# Designing a minibinder against a Plesiomonas toxin

How does a small protein grip a surface where oily side chains, charges and exposed backbone lie side by side? Nonpolar groups favor burial, while polar groups that give up water need new partners. This site on a toxin from Plesiomonas poses both problems. All structures and binding effects here come from computer prediction, not laboratory experiment.

Target sequence: MPTQTAFPARLSPITEWQIVLTQLLKTHYGLALNDTPFSDEQAIRTSIHAGLTLSEALNSFVDKYNLQRIDQVAFYCDPTPYISAYDIQRARRITGLAAIH

Starting binder: PEVVEVKGLRFIIRKIGRSKDPSNEPEYLVELDSGYIENKLLKLFKDEEKKERFKNFMRSLKNAKLYAGGRVELTLTESKLKEFLEFLKEVEQ

Predicted starting complex, target first:
Amino acid sequence: MPTQTAFPARLSPITEWQIVLTQLLKTHYGLALNDTPFSDEQAIRTSIHAGLTLSEALNSFVDKYNLQRIDQVAFYCDPTPYISAYDIQRARRITGLAAIH
Amino acid sequence: PEVVEVKGLRFIIRKIGRSKDPSNEPEYLVELDSGYIENKLLKLFKDEEKKERFKNFMRSLKNAKLYAGGRVELTLTESKLKEFLEFLKEVEQ
């Protein structure tokens, strides 16, 4: 029997969103999930049913509330408040969800 | 600046100028000293219809800022501030 699971347990899309969003919000904006609507599972369910990706939902919130990144240096040539595909890929790697997508 | 307190939530309200839209209304900055205002207020509404109206009101706002640590600033015209305060009275009940 494998000492480490060869296949990660399947997570609901809602749980995956909350894990990744928790990492992204903390790392890039200094926020907890409870500082956003995404602590409510129904808000995530509504977003998924509307066909939004995680990045689209988060970036809409970033735009709505004028979030500012806390992880950009003063010399960043083209700063952006938005979450990029690289940020999501890194968050998935850090949280152990990269192999699922 | 004026302070309004509802169910343990403190709102600091200060006039900051006038709207640049044609209404030329007075504008106010509304600060909650911690946390995301919408989440904290939504769970205090007992009437689902009023709760949905508050969600729609918050969605209509264009000048909200959320800072690291969860502090929120809303820039509201006088008419929007009056609507916001009416929602607070409903929560107070």

Each variant is compared with the reference, the best design up to that point.

## L66D/Y67I

Is L66D/Y67I predicted to be the better binder? No, far worse, with no reliable bound structure. In the binder's fourth strand, Leu66 rests against target Leu31, Phe61, Tyr65 and Leu67, while binder Tyr67 only grazes the target. Burying aspartate's charge among those side chains is the likelier problem.

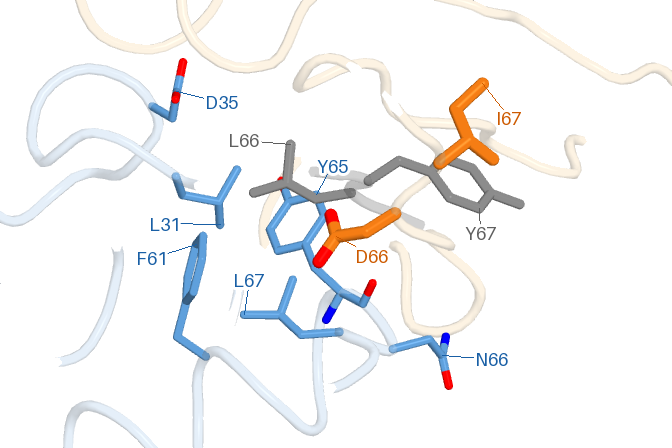
L66D/Y67I overlaid on the earlier pose near target Leu31, Phe61, Tyr65 and Leu67, with old side chains gray, new ones orange and target residues blue. The close-ups each come from a single predicted structure, whose polar contacts are dashed; a bond that most other predictions lack is treated as absent in the text.

## L61D/K65I

Is L61D/K65I a gain or a loss for binding? A large predicted loss, again without a trustworthy pose. Binder Leu61, in a loop, hydrogen-bonds through its backbone to target Lys64, and binder Lys65 scarcely meets the target. Aspartate might disturb that loop, but the contacts cannot assign blame.

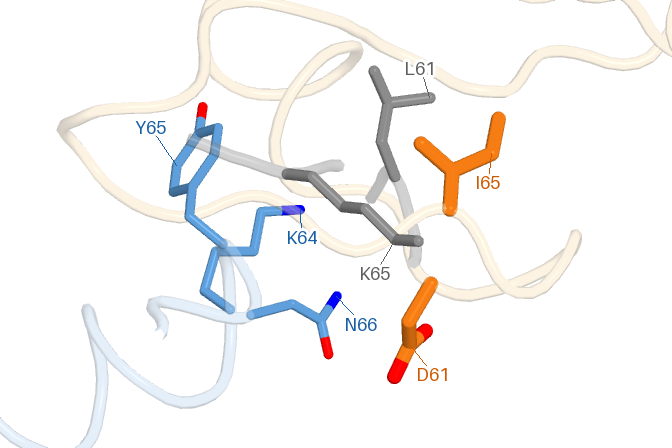
L61D/K65I overlaid on the earlier pose beside target Lys64, Tyr65 and Asn66.

## L66V/G70P

Does L66V/G70P weaken or strengthen the association? It is predicted to weaken it greatly, leaving placement uncertain. Valine has less reach than binder Leu66, and proline constrains the backbone at binder Gly70, in the fifth strand. Either could be responsible.

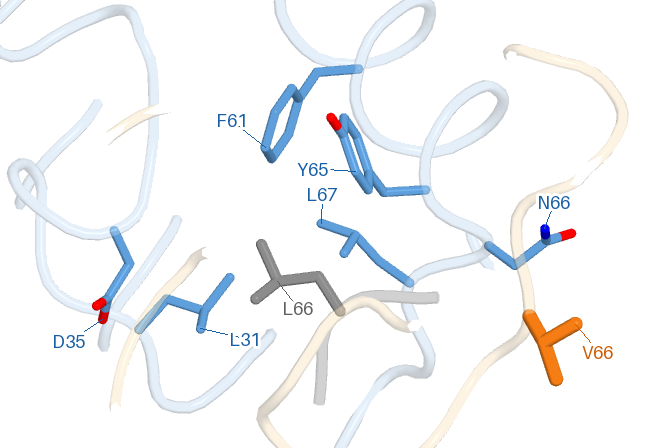
L66V overlaid on the earlier pose among target Leu31, Phe61, Tyr65 and Leu67.

## A64Y/K65R

Would you keep A64Y/K65R or drop it? Drop it; predicted binding suffers. Binder Tyr64, on the fourth strand, retains alanine's contacts, and binder Arg65 leans on target Asn66. Binder Glu38 gains a hydrogen bond, but binder Asn39 and Leu61 lose theirs, and binder Leu66 leaves target Tyr65. Perhaps the bulky ring displaces its neighbors.

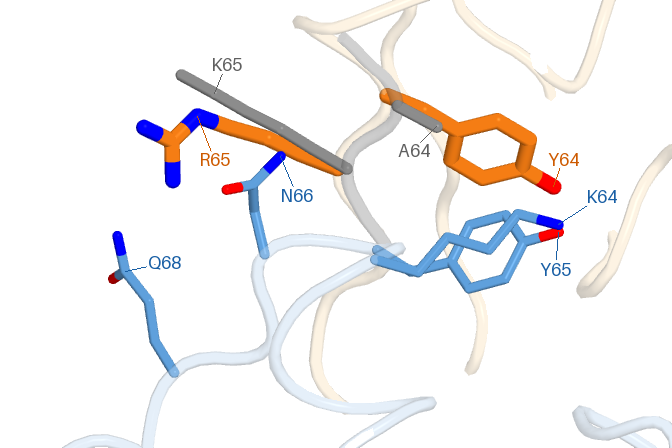
A64Y/K65R beside target Lys64, Tyr65, Asn66 and Gln68.

## A64L/K65R

Is A64L/K65R an upgrade or a downgrade? A predicted upgrade, and the new reference, although binder Asn39 loses its bond to target Asn34. Binder Leu64 packs against target Lys64 as well as Tyr65, while binder Arg65 remains peripheral. Only position 64 differs from the previous variant, so leucine outperforms tyrosine, plausibly by covering lysine's hydrocarbon stem without crowding.

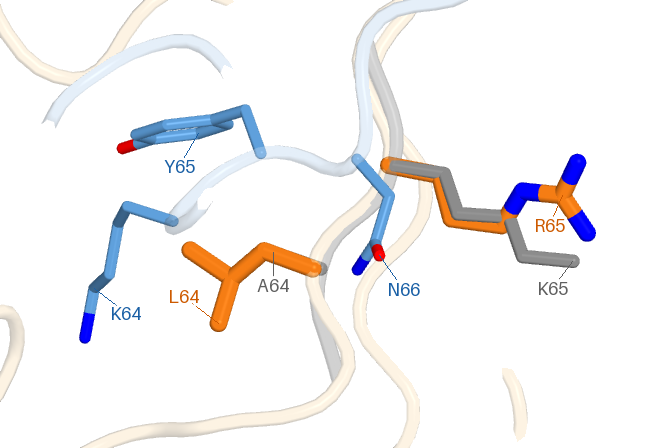
A64L/K65R beside target Lys64, Tyr65 and Asn66.

## I37L/L61F

Up, down or flat: binding after I37L/L61F? Down, by prediction. Binder Leu37, in the first helix, now brushes target Tyr65. Target Lys64 gains a salt bridge to binder Glu38 but loses its bonds to the binder backbone at 59 and 61 and its packing with binder Leu64. One ion pair apparently cannot repay those losses.

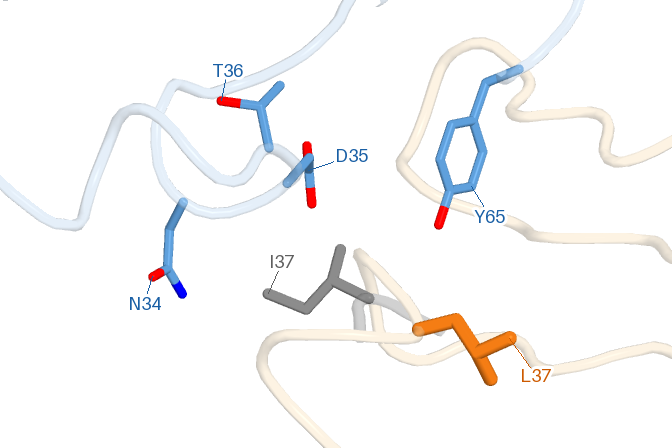
I37L near target Asn34, Asp35, Thr36 and Tyr65.

## L61F/A68D

Is L61F/A68D expected to bind better? No, far worse, with no dependable pose. Binder Ala68 sits in a loop against target Gly30. Since the previous variant still docks with L61F, suspicion falls on aspartate, which may put a charge where there is little room for water.

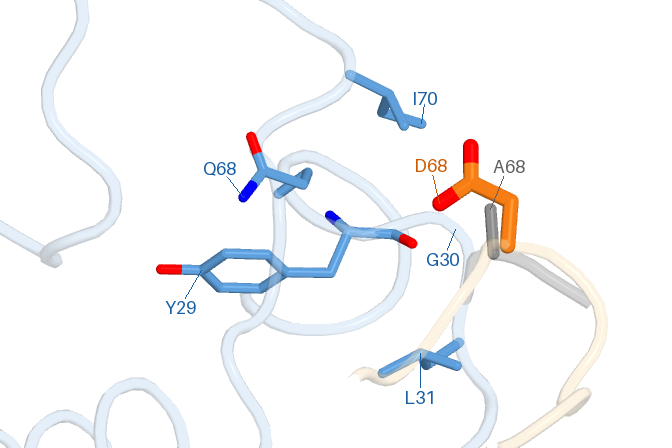
A68D overlaid on the earlier pose near target Tyr29, Gly30 and Leu31.

## A68M/G69N

Would you call A68M/G69N a gain or a loss? A heavy computed loss, yielding no credible complex. Binder Ala68 touches target Gly30, and binder Gly69 pairs backbone to backbone with it. Such a close approach may leave no space for either larger side chain.

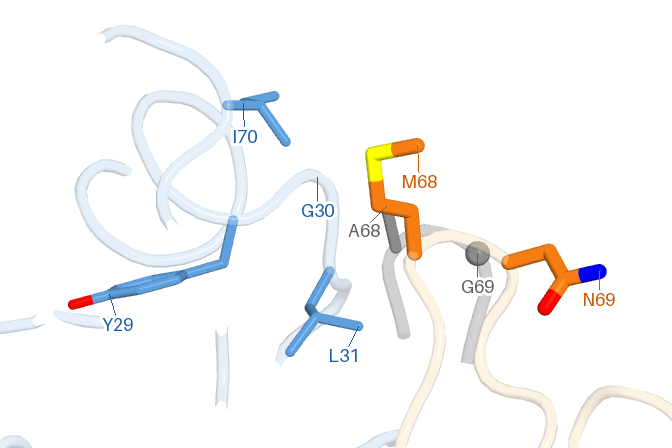
A68M/G69N near target Tyr29, Gly30, Leu31 and Ile70.

## P22G/L66Q

Does P22G/L66Q weaken or strengthen binding? It strengthens predicted binding and becomes the reference. Binder Gln66 gives up target Phe61 but keeps leucine's other contacts and adds a hydrogen bond to the backbone of target Asp35. Binder Val72 gains packing on target Tyr65, while binder Ala68 eases off target Gly30.

Glutamine, longer than aspartate and uncharged, seems able to both pack and reach a polar partner. Binder loop position 22 makes no lasting contact, though it may contribute indirectly.

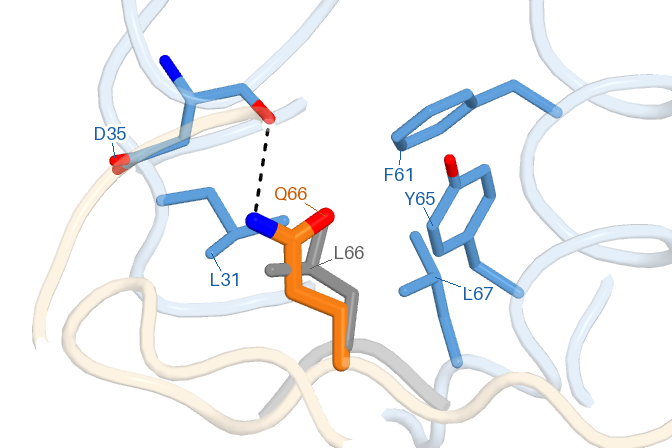
L66Q among target Leu31, Asp35, Phe61, Tyr65 and Leu67.

## Y36S/N63D

Should we keep Y36S/N63D or drop it? Keep it as the new reference; modelled binding improves. Binder Tyr36, in a loop, lies against target Asp35, Thr36, Pro37, Phe61 and Tyr65, whereas serine touches only Thr36. Binder position 63 stays out of contact. Lost packing does not explain a gain, though a smaller residue may let the neighboring backbone settle closer.

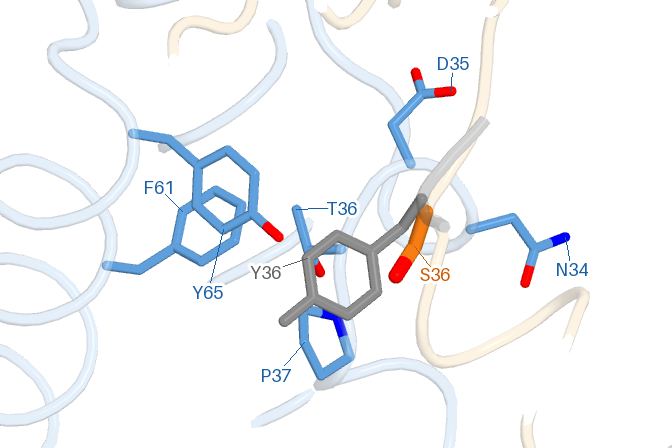
Y36S beside target Asp35, Thr36, Pro37, Phe61 and Tyr65.

## R59E/V72I

Is R59E/V72I an upgrade or a downgrade? Neither; the prediction moves sideways and the reference stands. Binder position 59, in the second helix, bonds to target Lys64 through its backbone, which may explain why charge reversal is tolerated. At binder position 72, isoleucine skims target Tyr65 as valine does.

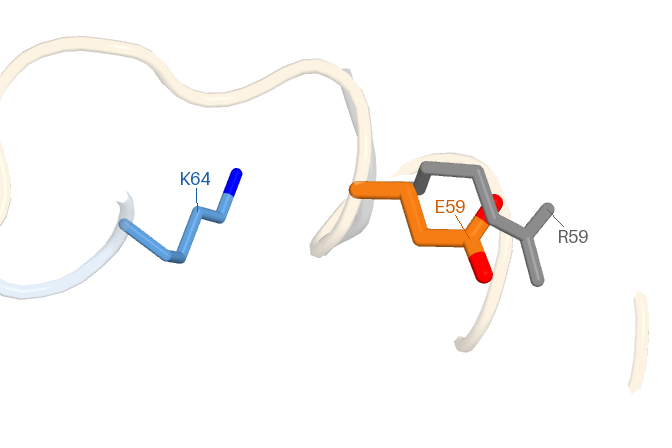
R59E beside target Lys64.

## S36Q/R65K

Does binding go up, down or stay flat after S36Q/R65K? Down, in the model. Binder Gln36 adds packing on target Asn34 and Asp35 and a bond to target Thr36's backbone, while binder Lys65 stays marginal. However, binder Gly35 loses its hydrogen bond to target Asp35, and binder Asn39 loses those to target Thr36 and Ser39. The longer side chain seems to profit at its neighbors' expense.

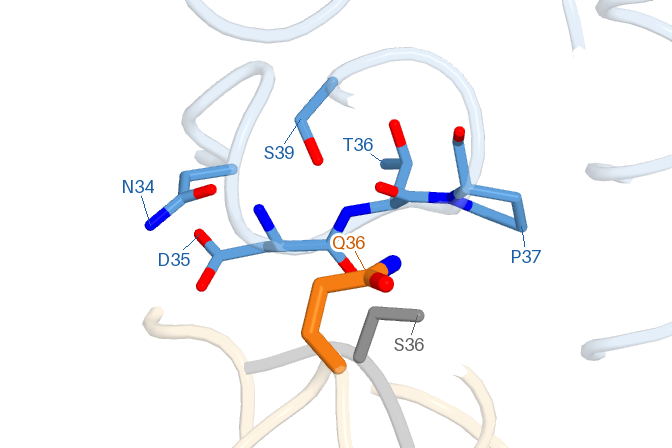
S36Q beside target Asn34, Asp35, Thr36, Pro37 and Ser39.

## S36L/Q66D

Is S36L/Q66D the better binder in prediction? No, much worse, and its position is unresolved. Leucine may crowd binder Ser36's place against target Thr36. Aspartate cannot donate a hydrogen bond as binder Gln66 can, and would bring charge close to target Leu31 and Asp35.

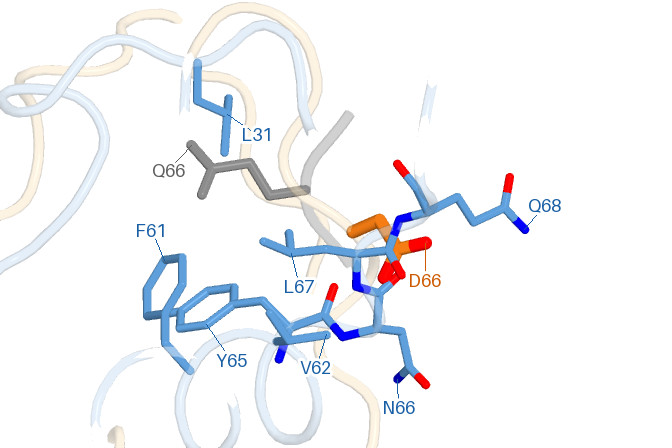
Q66D overlaid on the earlier pose near target Leu31, Phe61, Tyr65 and Leu67.

## L64I/A68E

Is L64I/A68E a gain or a loss? A steep predicted loss, with no convincing docking. Isoleucine branches nearer the backbone and may spoil binder Leu64's fit against target Lys64 and Tyr65. Glutamate adds bulk and charge where binder Ala68 just skirts target Tyr29, Gly30, Leu31 and Ile70. The two effects cannot be separated.

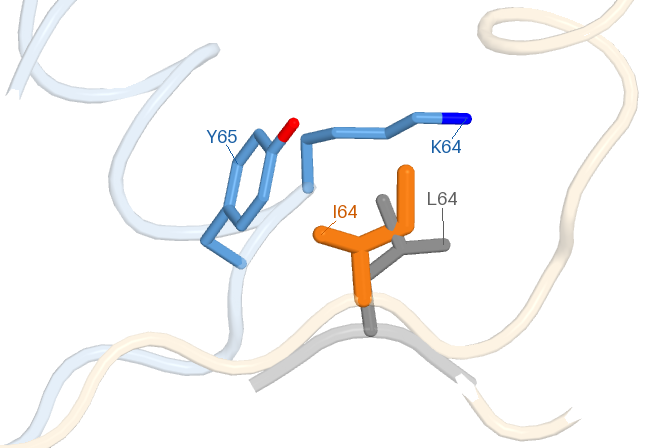
L64I overlaid on the earlier pose beside target Lys64 and Tyr65.

## E38R/A68L

Does E38R/A68L weaken or strengthen the association? It weakens it sharply in the prediction, and no firm pose emerges. Arginine replaces binder Glu38, a hydrogen-bond partner of target Tyr65, and could repel target Lys64. Leucine again enlarges binder position 68, suggesting that size matters there even without charge.

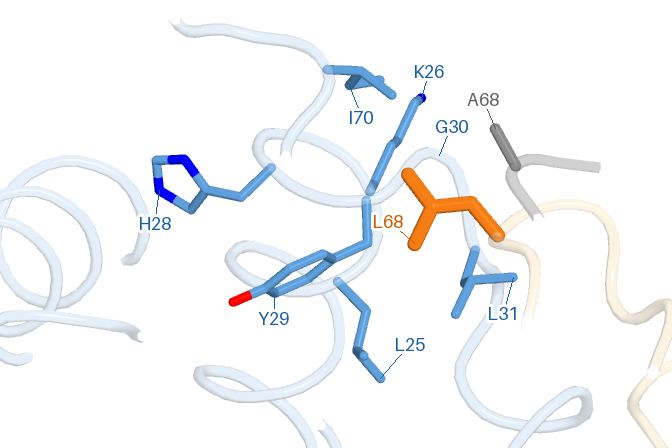
A68L overlaid on the earlier pose near target Tyr29, Gly30, Leu31 and Ile70.

## R65Q/Q66M

Would you keep R65Q/Q66M? Drop it; computed binding declines. Binder Gln65 gains hydrogen bonds to target Asn66, and binder Met66 packs more widely, reaching target Phe61. Yet methionine loses glutamine's bond to target Asp35, and the backbone bonds from binder Gly35 and Leu64 disappear. Extra packing seems a poor exchange for that network.

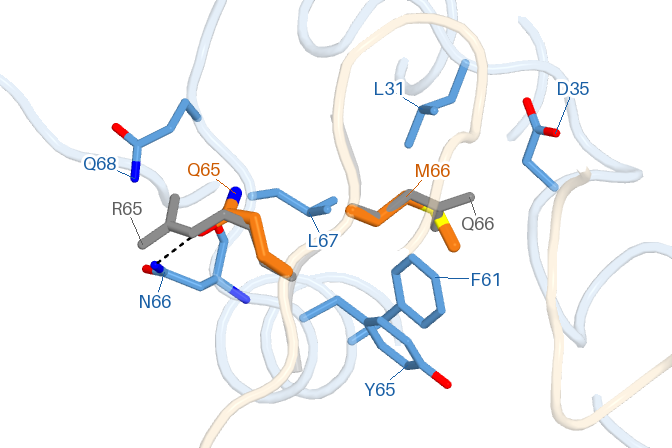
R65Q/Q66M among target Leu31, Asp35, Phe61, Tyr65 and Asn66.

## What this target wants

The best design carries A64L/K65R, P22G/L66Q and Y36S/N63D. It is predicted to bind far better than the start, with a confidently modelled interface.

Final binder: PEVVEVKGLRFIIRKIGRSKDGSNEPEYLVELDSGSIENKLLKLFKDEEKKERFKNFMRSLKDLRQYAGGRVELTLTESKLKEFLEFLKEVEQ

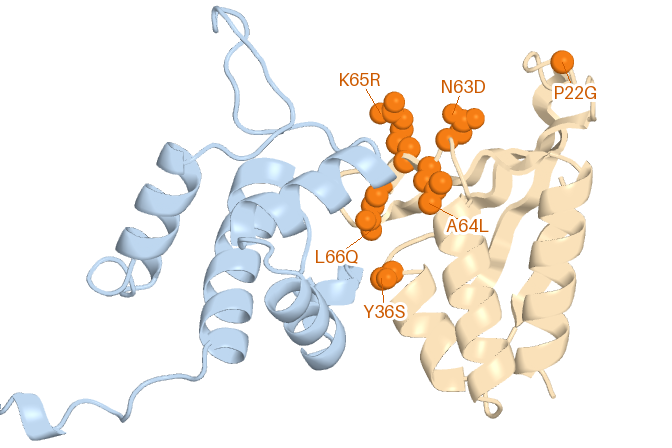
The final complex, with the target pale blue, the binder pale orange and side chains that differ from the start as orange spheres.

The predictions favor a binder that preserves backbone hydrogen bonds: binder Met58, Arg59 and Leu61 to target Lys64, binder Leu64 to target Asn66, binder Gln66 to target Tyr65, binder Gly69 to target Gly30, and binder Gly35 to target Asp35.

Among binder side chains, they favor leucine at 64 to cover target Lys64 and Tyr65, and neutral glutamine at 66 to combine packing with a bond to target Asp35's backbone. A small serine at 36 accompanies hydrogen bonds from binder Glu38 to target Tyr65 and from binder Asn39 to target Thr36 and Ser39.

They disfavor tyrosine at binder position 64, aspartate at 66, replacing Leu61, and enlarging Ser36 or Ala68. Because every change comes paired with another, most of these preferences remain inferences.